Biochemist: The target is the bacterial endoribonuclease YoeB: MAVLFPPRDDPARLIVLDEQVLADLTYWIRTEPRTAMRIVQLIEHASRDPLQGIGKPEPLKHRGADYWSRRITQEHRLVYLVRSDRVVFIQARYHY

The starting minibinder is: MTLAEFKAELDKLIDSSKPSKQFARLFQIYREVIDALEDDDDDDDDDDDEYSMMGTLYRLFRRVFKSAQEGSNSYELEEKFEALMKKLMKKR

Predicted starting complex, target first:
């Protein structure tokens, strides 16, 4: 089994990328590719374990239940919504 | 397979499969990454491919593909894309 194609029987939550996150990724790929790589890593980690891990995950209680953020840089946050069956990534630019 | 060949094959795949709006956007992101990598220095041959941006994006896209395929017949697209990725990400 090739390293790049892990088994597909992982019970992890589904990943949903909102249009804003896709636009934010395109921006970072064109301007600061290291930051784009960090965002992709944060998405991967948050999708497997949304409440802990890299980027100092914090609940965003003001925004609503089950909203979370992780630090991309000092100025930028990855914002996502945790559901029982999925993680919805909402924004990967700016500090909300 | 070179990045230029991969990009050409990806374009053919998109033309032939008429992907959903979400798939088309994910493929556009892949093209942007390829363009950025083609502009970089090519001294990456000692790096672990598992953690490269192309490999990381592939692992992410597999999970997004599953989500995006609800209610569509995109299995053929996913299989063809996976085959292209295997050719691109061969071990150095």
């Amino acid at each position: 089994m090739a390293v790049l194609f892990p088994p597909r029987d992982d019970p992890a939550r589904l990943i949903v990328l909102d249009e804003q996150v896709l636009a934010d990724l395109t921006y970072w790929i064109r301007t600061e590719p290291r930051t784009a790589m960090r965002i992709v890593q944060l998405i991967e980690h948050a999708s497997r374990d949304p409440l802990q891990g890299i980027g100092k995950p914090e609940p965003l209680k003001h925004r609503g239940a089950d909203y979370w953020s992780r630090r991309i840089t000092q100025e930028h946050r990855l914002v996502y919504l945790v559901r029982s069956d999925r993680v919805v990534f909402i924004q990967a630019r700016y500090h909300y | 397979m070179t990045l230029a060949e991969f990009k050409a094959e990806l374009d053919k795949l998109i033309d032939s499969s008429k992907p959903s709006k979400q798939f088309a956007r994910l493929f556009q992101i892949y093209r942007e990454v390829i363009d950025a990598l083609e502009d970089d220095d090519d001294d990456d041959d000692d790096d672990d491919d598992e953690y490269s941006m192309m490999g990381t994006l592939y692992r992410l896209f597999r999970r997004v593909f599953k989500s995006a395929q609800e209610g569509s017949n995109s299995y053929e697209l996913e299989e063809k894309f996976e085959a292209l990725m295997k050719k691109l990400m061969k071990k150095r």

Structural biologist: All structures and binding effects here are computed, not measured, and may be mistaken.

Biochemist: The first candidate combines R25→H and L57→D. Binder R25 forms a salt bridge with target E19 and touches L22, while binder L57 rests on target V40. Better, worse or equivalent?

Structural biologist: Predicted to be worse, with no reliable pose. Histidine probably weakens the salt bridge, and aspartate puts charge against a hydrophobic surface, but their effects can't be separated. The starting design remains the incumbent.

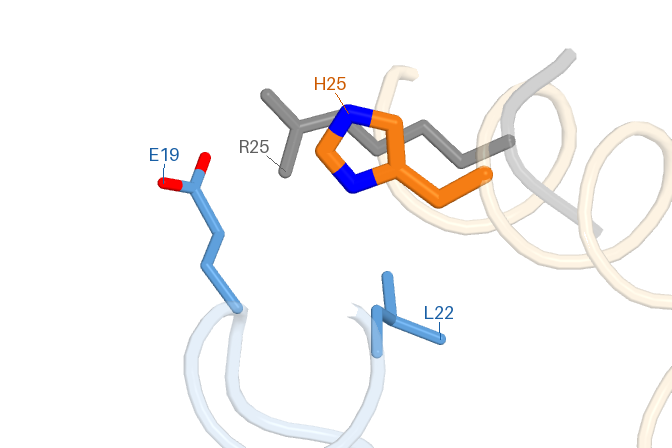
R25→H near target E19 and L22, with the old side chain gray, the new one orange and target residues blue. The close-ups each come from a single predicted structure, whose polar contacts are dashed; the description keeps to bonds found in a majority of the models.

Biochemist: Next are R62→K, V64→A and S67→T. R62 lies against target R8, V64 touches target I15 and L17, and S67 contacts target L14 and hydrogen-bonds to the I15 backbone. Which way does binding move?

Structural biologist: Its predicted strength stays about level, so none is kept. The pose is uncertain, making this weak evidence that the substitutions are harmless.

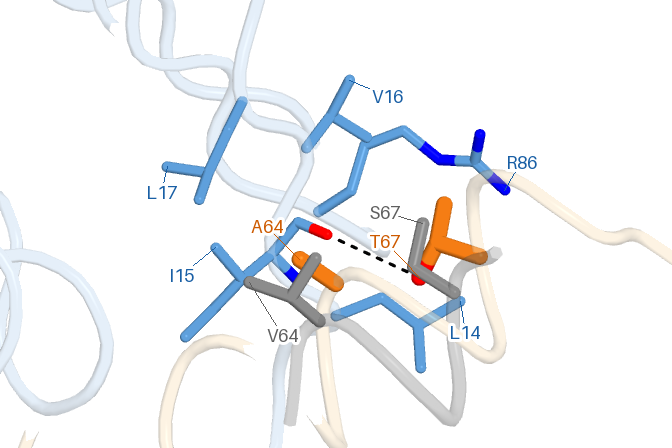
S67→T and V64→A with target L14, I15, V16, L17 and R86.

Biochemist: Does R62→K alone, beside the like charge of target R8, gain or lose affinity?

Structural biologist: Neither, as modelled, and it isn't adopted. The pose shifts and lysine finds no lasting contact, suggesting that the arginine contributes little overall.

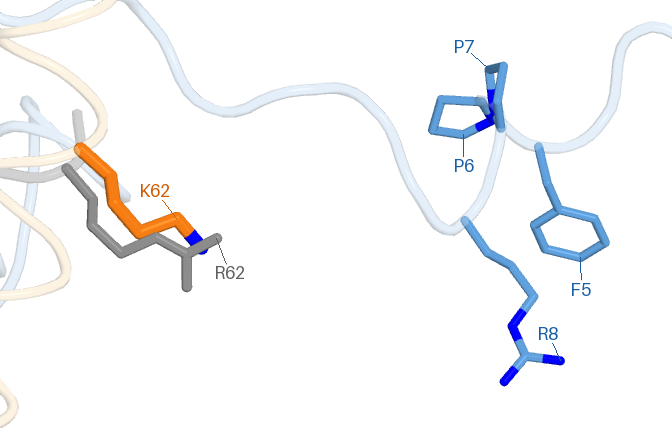
R62→K with target F5, P6, P7 and R8.

Biochemist: Binder L60 sits against target V40 and I43. Predict how L60→Q shifts affinity.

Structural biologist: Downward; affinity likely drops, and no dependable pose emerges. A polar amide is presumably a poor replacement for leucine on this hydrophobic patch.

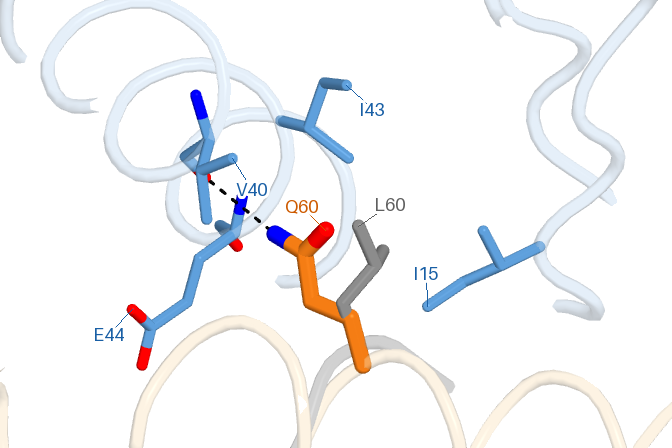
L60→Q with target I15, V40, I43 and E44.

Biochemist: Evaluate S52→W, where the serine only grazes target M37.

Structural biologist: Equivalent in the prediction, so serine stays. The pose is too uncertain to say whether the large ring finds anything to cover.

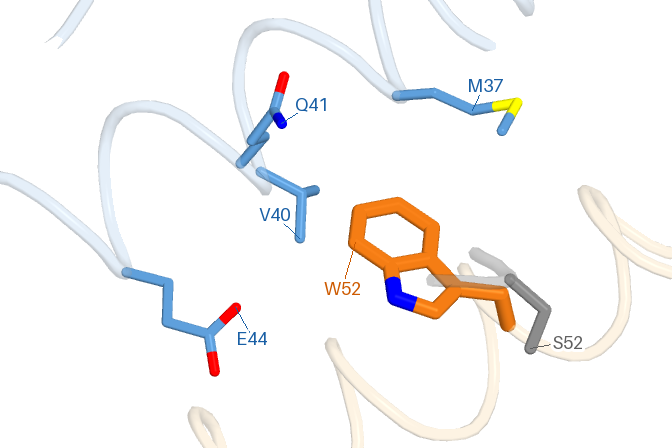
S52→W with target M37, V40, Q41 and E44.

Biochemist: E50, in the binder's third helix, has no stable target contact. Where does E50→M push binding?

Structural biologist: Upward, by prediction, making this the incumbent. Methionine meets target P33 and the pose shifts, bringing binder M53 onto target V40 and binder L60 onto target E44. A flexible nonpolar chain probably suits the proline ring better than a carboxylate does.

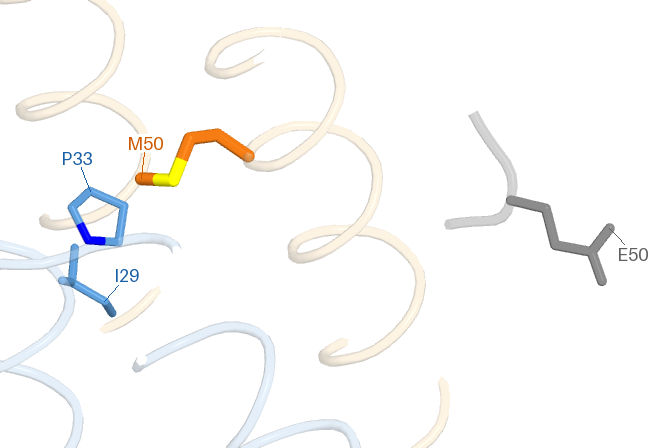
E50→M near target I29 and P33, with the old binder overlaid on the new pose.

Biochemist: Now I29→V, E32→D and M53→K. Binder I29 touches target L22, E32 contacts target T26 and pairs with R30, and M53 covers target A36, M37 and V40. Is affinity gained or lost?

Structural biologist: A large loss is predicted, without a trustworthy pose. Two side chains shorten and a charge lands on a nonpolar patch; any of these could contribute.

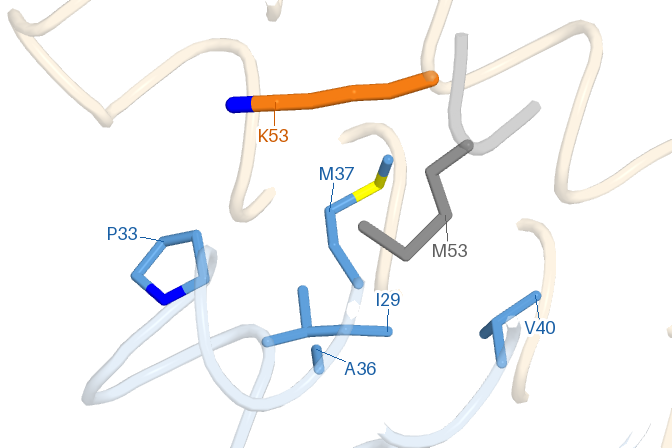
M53→K near target I29, P33, A36, M37 and V40, with the variant overlaid on the earlier pose.

Biochemist: Binder R63 touches target I15 and hydrogen-bonds to S47 and the R13 backbone, though it sits near the positive R48. What shift do you predict for R63→A?

Structural biologist: Downward; binding likely weakens. Alanine merely brushes target I15 and cannot make those hydrogen bonds, which apparently outweigh any repulsion from R48.

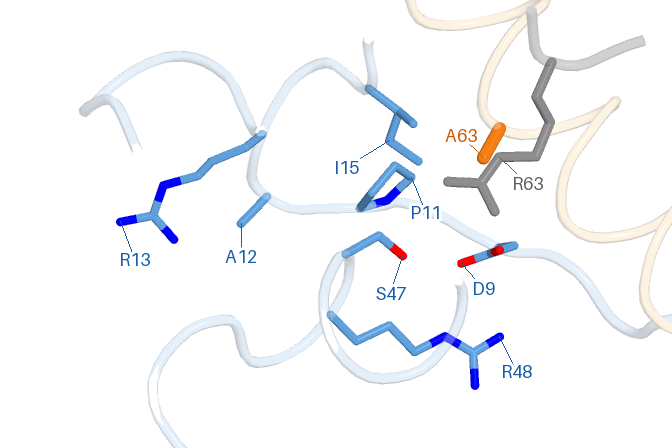
R63→A with target D9, P11, A12, R13, I15, S47 and R48.

Biochemist: Evaluate E32→D and M53→K, from the same original contacts, together with Y58→W. The tyrosine has no persistent target contact in the incumbent.

Structural biologist: A worse binder, as computed. In a shifted pose, D32 touches target I29 but loses the R30 salt bridge, K53 retains only target M37, and W58 skims target F5. Binder M50 also leaves target P33. Both candidates containing D32 and K53 decline, but neither isolates a cause.

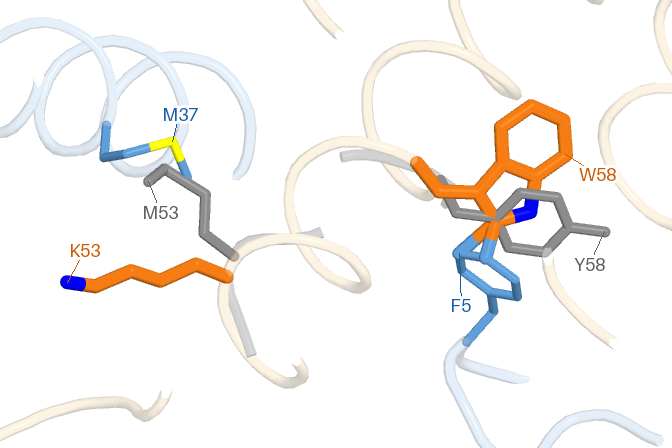
M53→K and Y58→W near target F5 and M37, with the old binder overlaid on the new pose.

Biochemist: Take V33→L, D45→Y and E78→I. V33 touches target I29, while D45 in the binder's acidic loop and E78 in its fourth helix make no regular target contact. Which way does binding go?

Structural biologist: Sharply upward in the prediction, and all three are carried forward. L33 keeps target I29, Y45 lies against target R34 and M37, and I78 stays clear of the target. Binder A36 and L37 now reach target P33 and M37 respectively, though M50 leaves P33. Broader nonpolar coverage may explain the gain, but no single substitution can claim it.

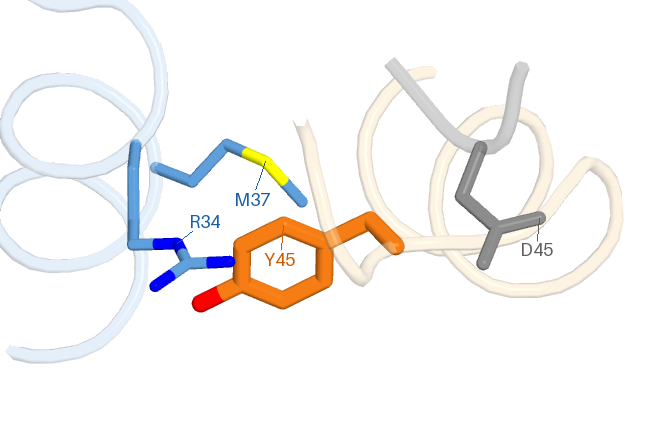
D45→Y with target R34 and M37.

Biochemist: With binder L33 against target I29, does L33→Y gain or lose affinity?

Structural biologist: It loses heavily, as modelled. Tyrosine still touches target I29, but the pose moves: binder A36 leaves target P33, and L37 and Y45 leave target M37. The rigid ring may be too bulky to let its neighbors settle.

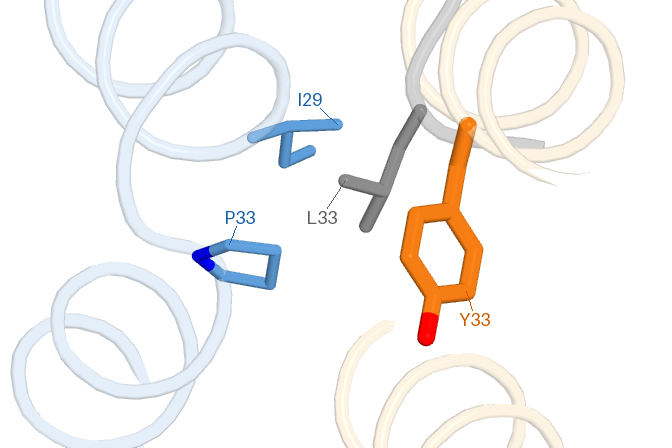
L33→Y near target I29 and P33, with the old binder overlaid on the new pose.

Biochemist: Predict the shift for L33→M, at that same contact with target I29.

Structural biologist: Neither direction; affinity is likely about unchanged, and leucine stays. Methionine keeps the contact. Binder A36 and L37 disengage here too, but binder Q22 gains a hydrogen bond to the target L17 backbone, and R25 reaches target A23. A flexible chain seems easier to accommodate than a ring.

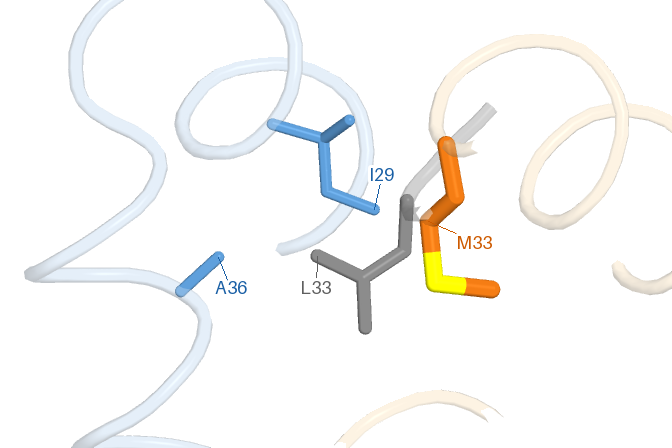
L33→M with target I29 and A36.

Biochemist: Evaluate D44→G with S67→T. Binder D44 is at the fringe of target R34, and S67 still contacts target L14 and the I15 backbone.

Structural biologist: Much worse, the prediction says. Both positions keep their contacts, including the hydrogen bond, while binder I29 loses target L25. That hardly explains so large a drop. Glycine might loosen the loop, or branched threonine strain the helix, though S67→T appeared earlier in a roughly neutral candidate.

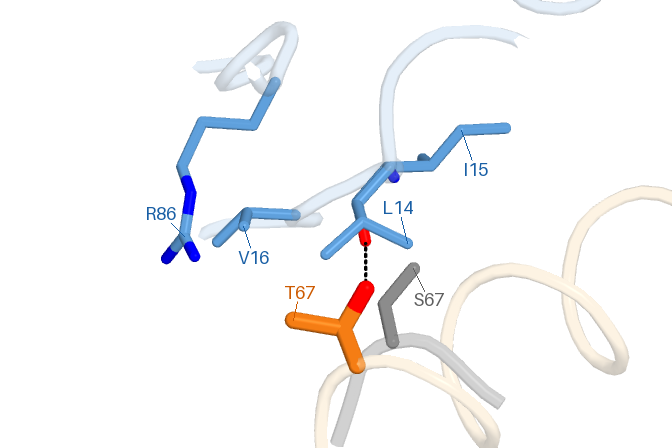
S67→T with target L14, I15, V16 and R86.

Biochemist: Binder F61 rests against target L17. Where does F61→Y push binding?

Structural biologist: Steeply downward, as computed. The ring still meets L17, but binder A36 and L37 lose target P33 and M37, while D49 and M50 move onto M37. The added hydroxyl may be hard to bury in these nonpolar surroundings.

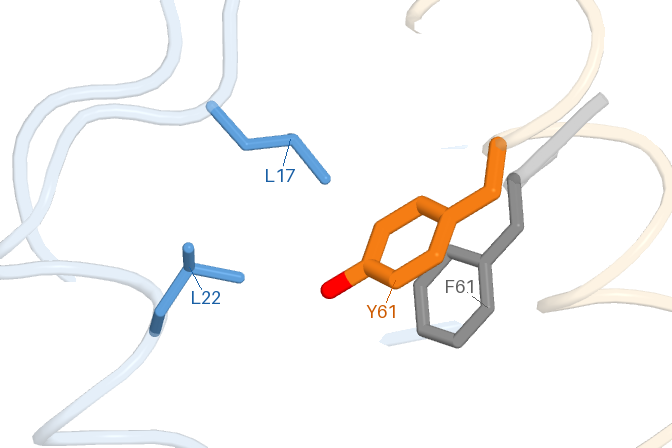
F61→Y with target L17 and L22.

Biochemist: Neither Q22 in the binder's second helix nor D43 in its loop holds a consistent target contact. Do Q22→H and D43→A gain or lose affinity?

Structural biologist: They are predicted to gain, giving a new incumbent. H22 lightly touches target L22, and A43 nestles against target R34. Binder L37 and D40 reach target P33 and T56 reaches target M37, although Y45 leaves M37 and M53 leaves target V40. The loop may sit closer with a small neutral residue, but histidine could also contribute.

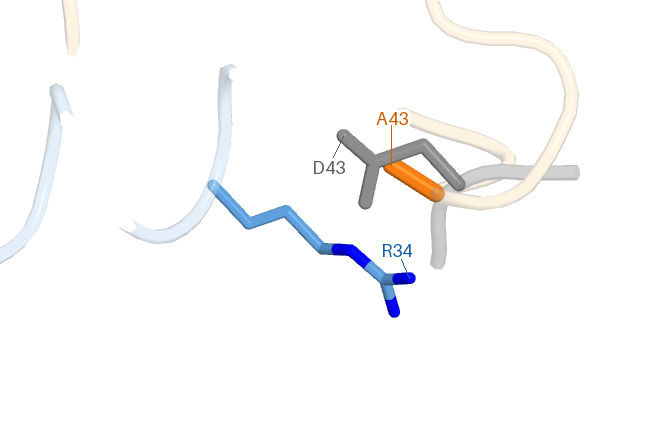
D43→A with target R34.

Biochemist: Predict the effect of V64→A on its own, where valine contacts target I15 and L17.

Structural biologist: Affinity likely falls. Alanine touches the same residues, but the pose shifts, and binder L26, I29 and A36 lose target L22, L25 and P33 respectively. Valine's bulk probably helps seat the binder on this target strand. The earlier, neutral candidate containing V64→A had other substitutions and an uncertain pose, so it may have masked the cost.

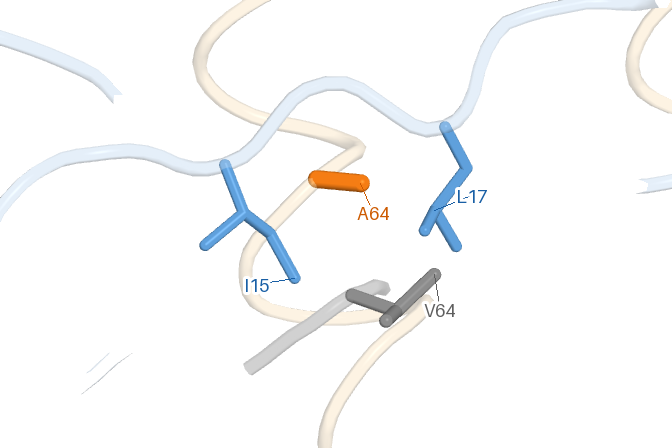
V64→A with target I15 and L17.

Biochemist: Evaluate I29→V with D42→E. Binder I29 lies against target L22 and L25, and D42 just reaches target R34.

Structural biologist: Predicted to be worse. Both replacements keep those contacts, yet binder L37 and D40 lose target P33, and T56 loses target M37. Small changes in length may be felt across the interface, though which substitution matters is unclear.

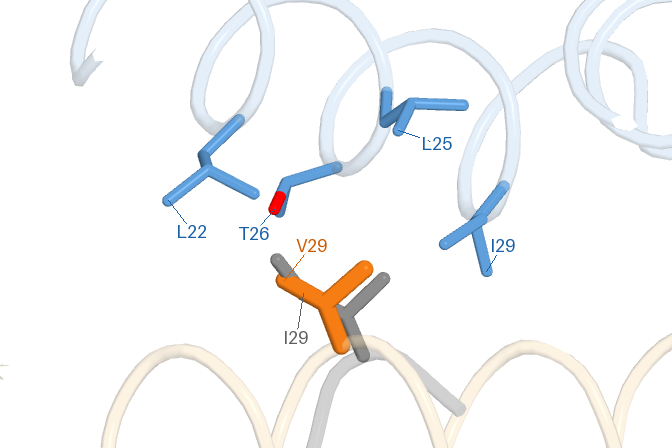
I29→V with target L22, L25, T26 and I29.

Biochemist: Binder L26 touches target L22, while F61 has no sustained target contact in this incumbent. Which way do L26→A and F61→V push binding?

Structural biologist: Far downward, in the model. Neither smaller residue holds a target contact, and binder L60 and V64 lose target E44 and I15 respectively. Removing so much hydrophobic bulk could hollow out the interface or the binder's own core.

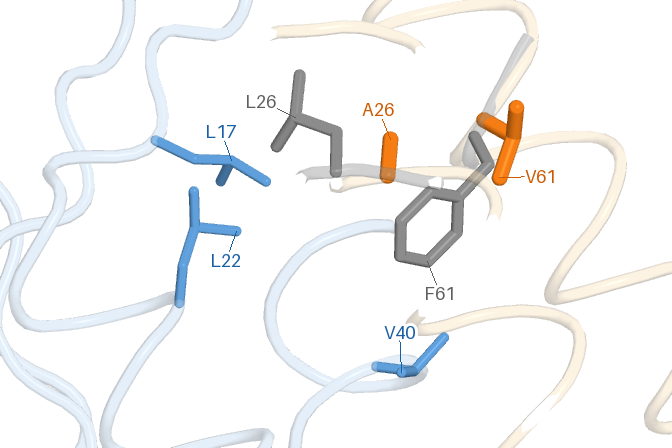
L26→A and F61→V with target L17, L22 and V40.

Biochemist: Binder H22 makes only glancing contact with target L22. Does H22→V gain or lose affinity?

Structural biologist: It is expected to lose a great deal. Valine makes no stable contact and the pose shifts, taking binder I29, A36 and L37 off target L25, P33 and M37 respectively. The lost touch alone explains little; branched valine may suit this helical position less well than glutamine or histidine.

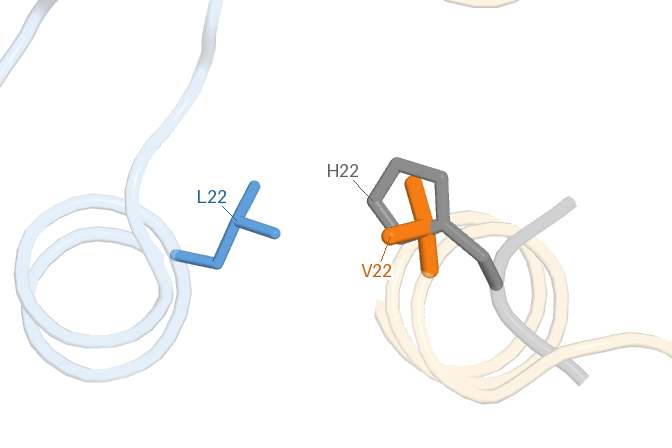
H22→V with target L22.

Biochemist: Which design comes out best overall?

Structural biologist: The one carrying Q22→H, V33→L, D43→A, D45→Y, E50→M and E78→I. It is predicted to bind far better than the start, with a confidently modelled interface.

Its sequence is: MTLAEFKAELDKLIDSSKPSKHFARLFQIYRELIDALEDDDDADYDDDDMYSMMGTLYRLFRRVFKSAQEGSNSYELIEKFEALMKKLMKKR

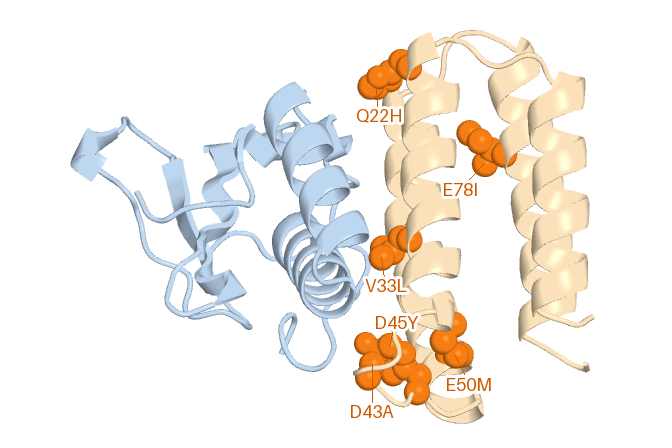
The final complex, with the target pale blue, the binder pale orange and side chains that differ from the start as orange spheres.

Biochemist: What does this target want from a binder?

Structural biologist: The predictions favor nonpolar coverage by two helices. On the binder's second helix, L26 and I29 cover target L22, position 33 meets target I29 with leucine or methionine, and A36 and L37 gather around target P33. On the third, M53, T56 and L57 surround target M37, L60 covers target V40 and I43, and V64 sits on target I15 and L17.

Polar contacts border this surface: binder R25 pairs with target E19, R63 bonds to target S47 and the R13 backbone, and S67 bonds to the target I15 backbone. The improved candidates also trade acidic residues at binder positions 43, 45 and 50 for neutral ones, although only E50→M is isolated.

The predictions disfavor tyrosine at binder positions 33 and 61, glutamine at 60, valine at 22, and alanine at 63 or 64. On evidence from combined substitutions only, they also argue against charge at 53 or 57 and smaller side chains at 26, 29 or 61.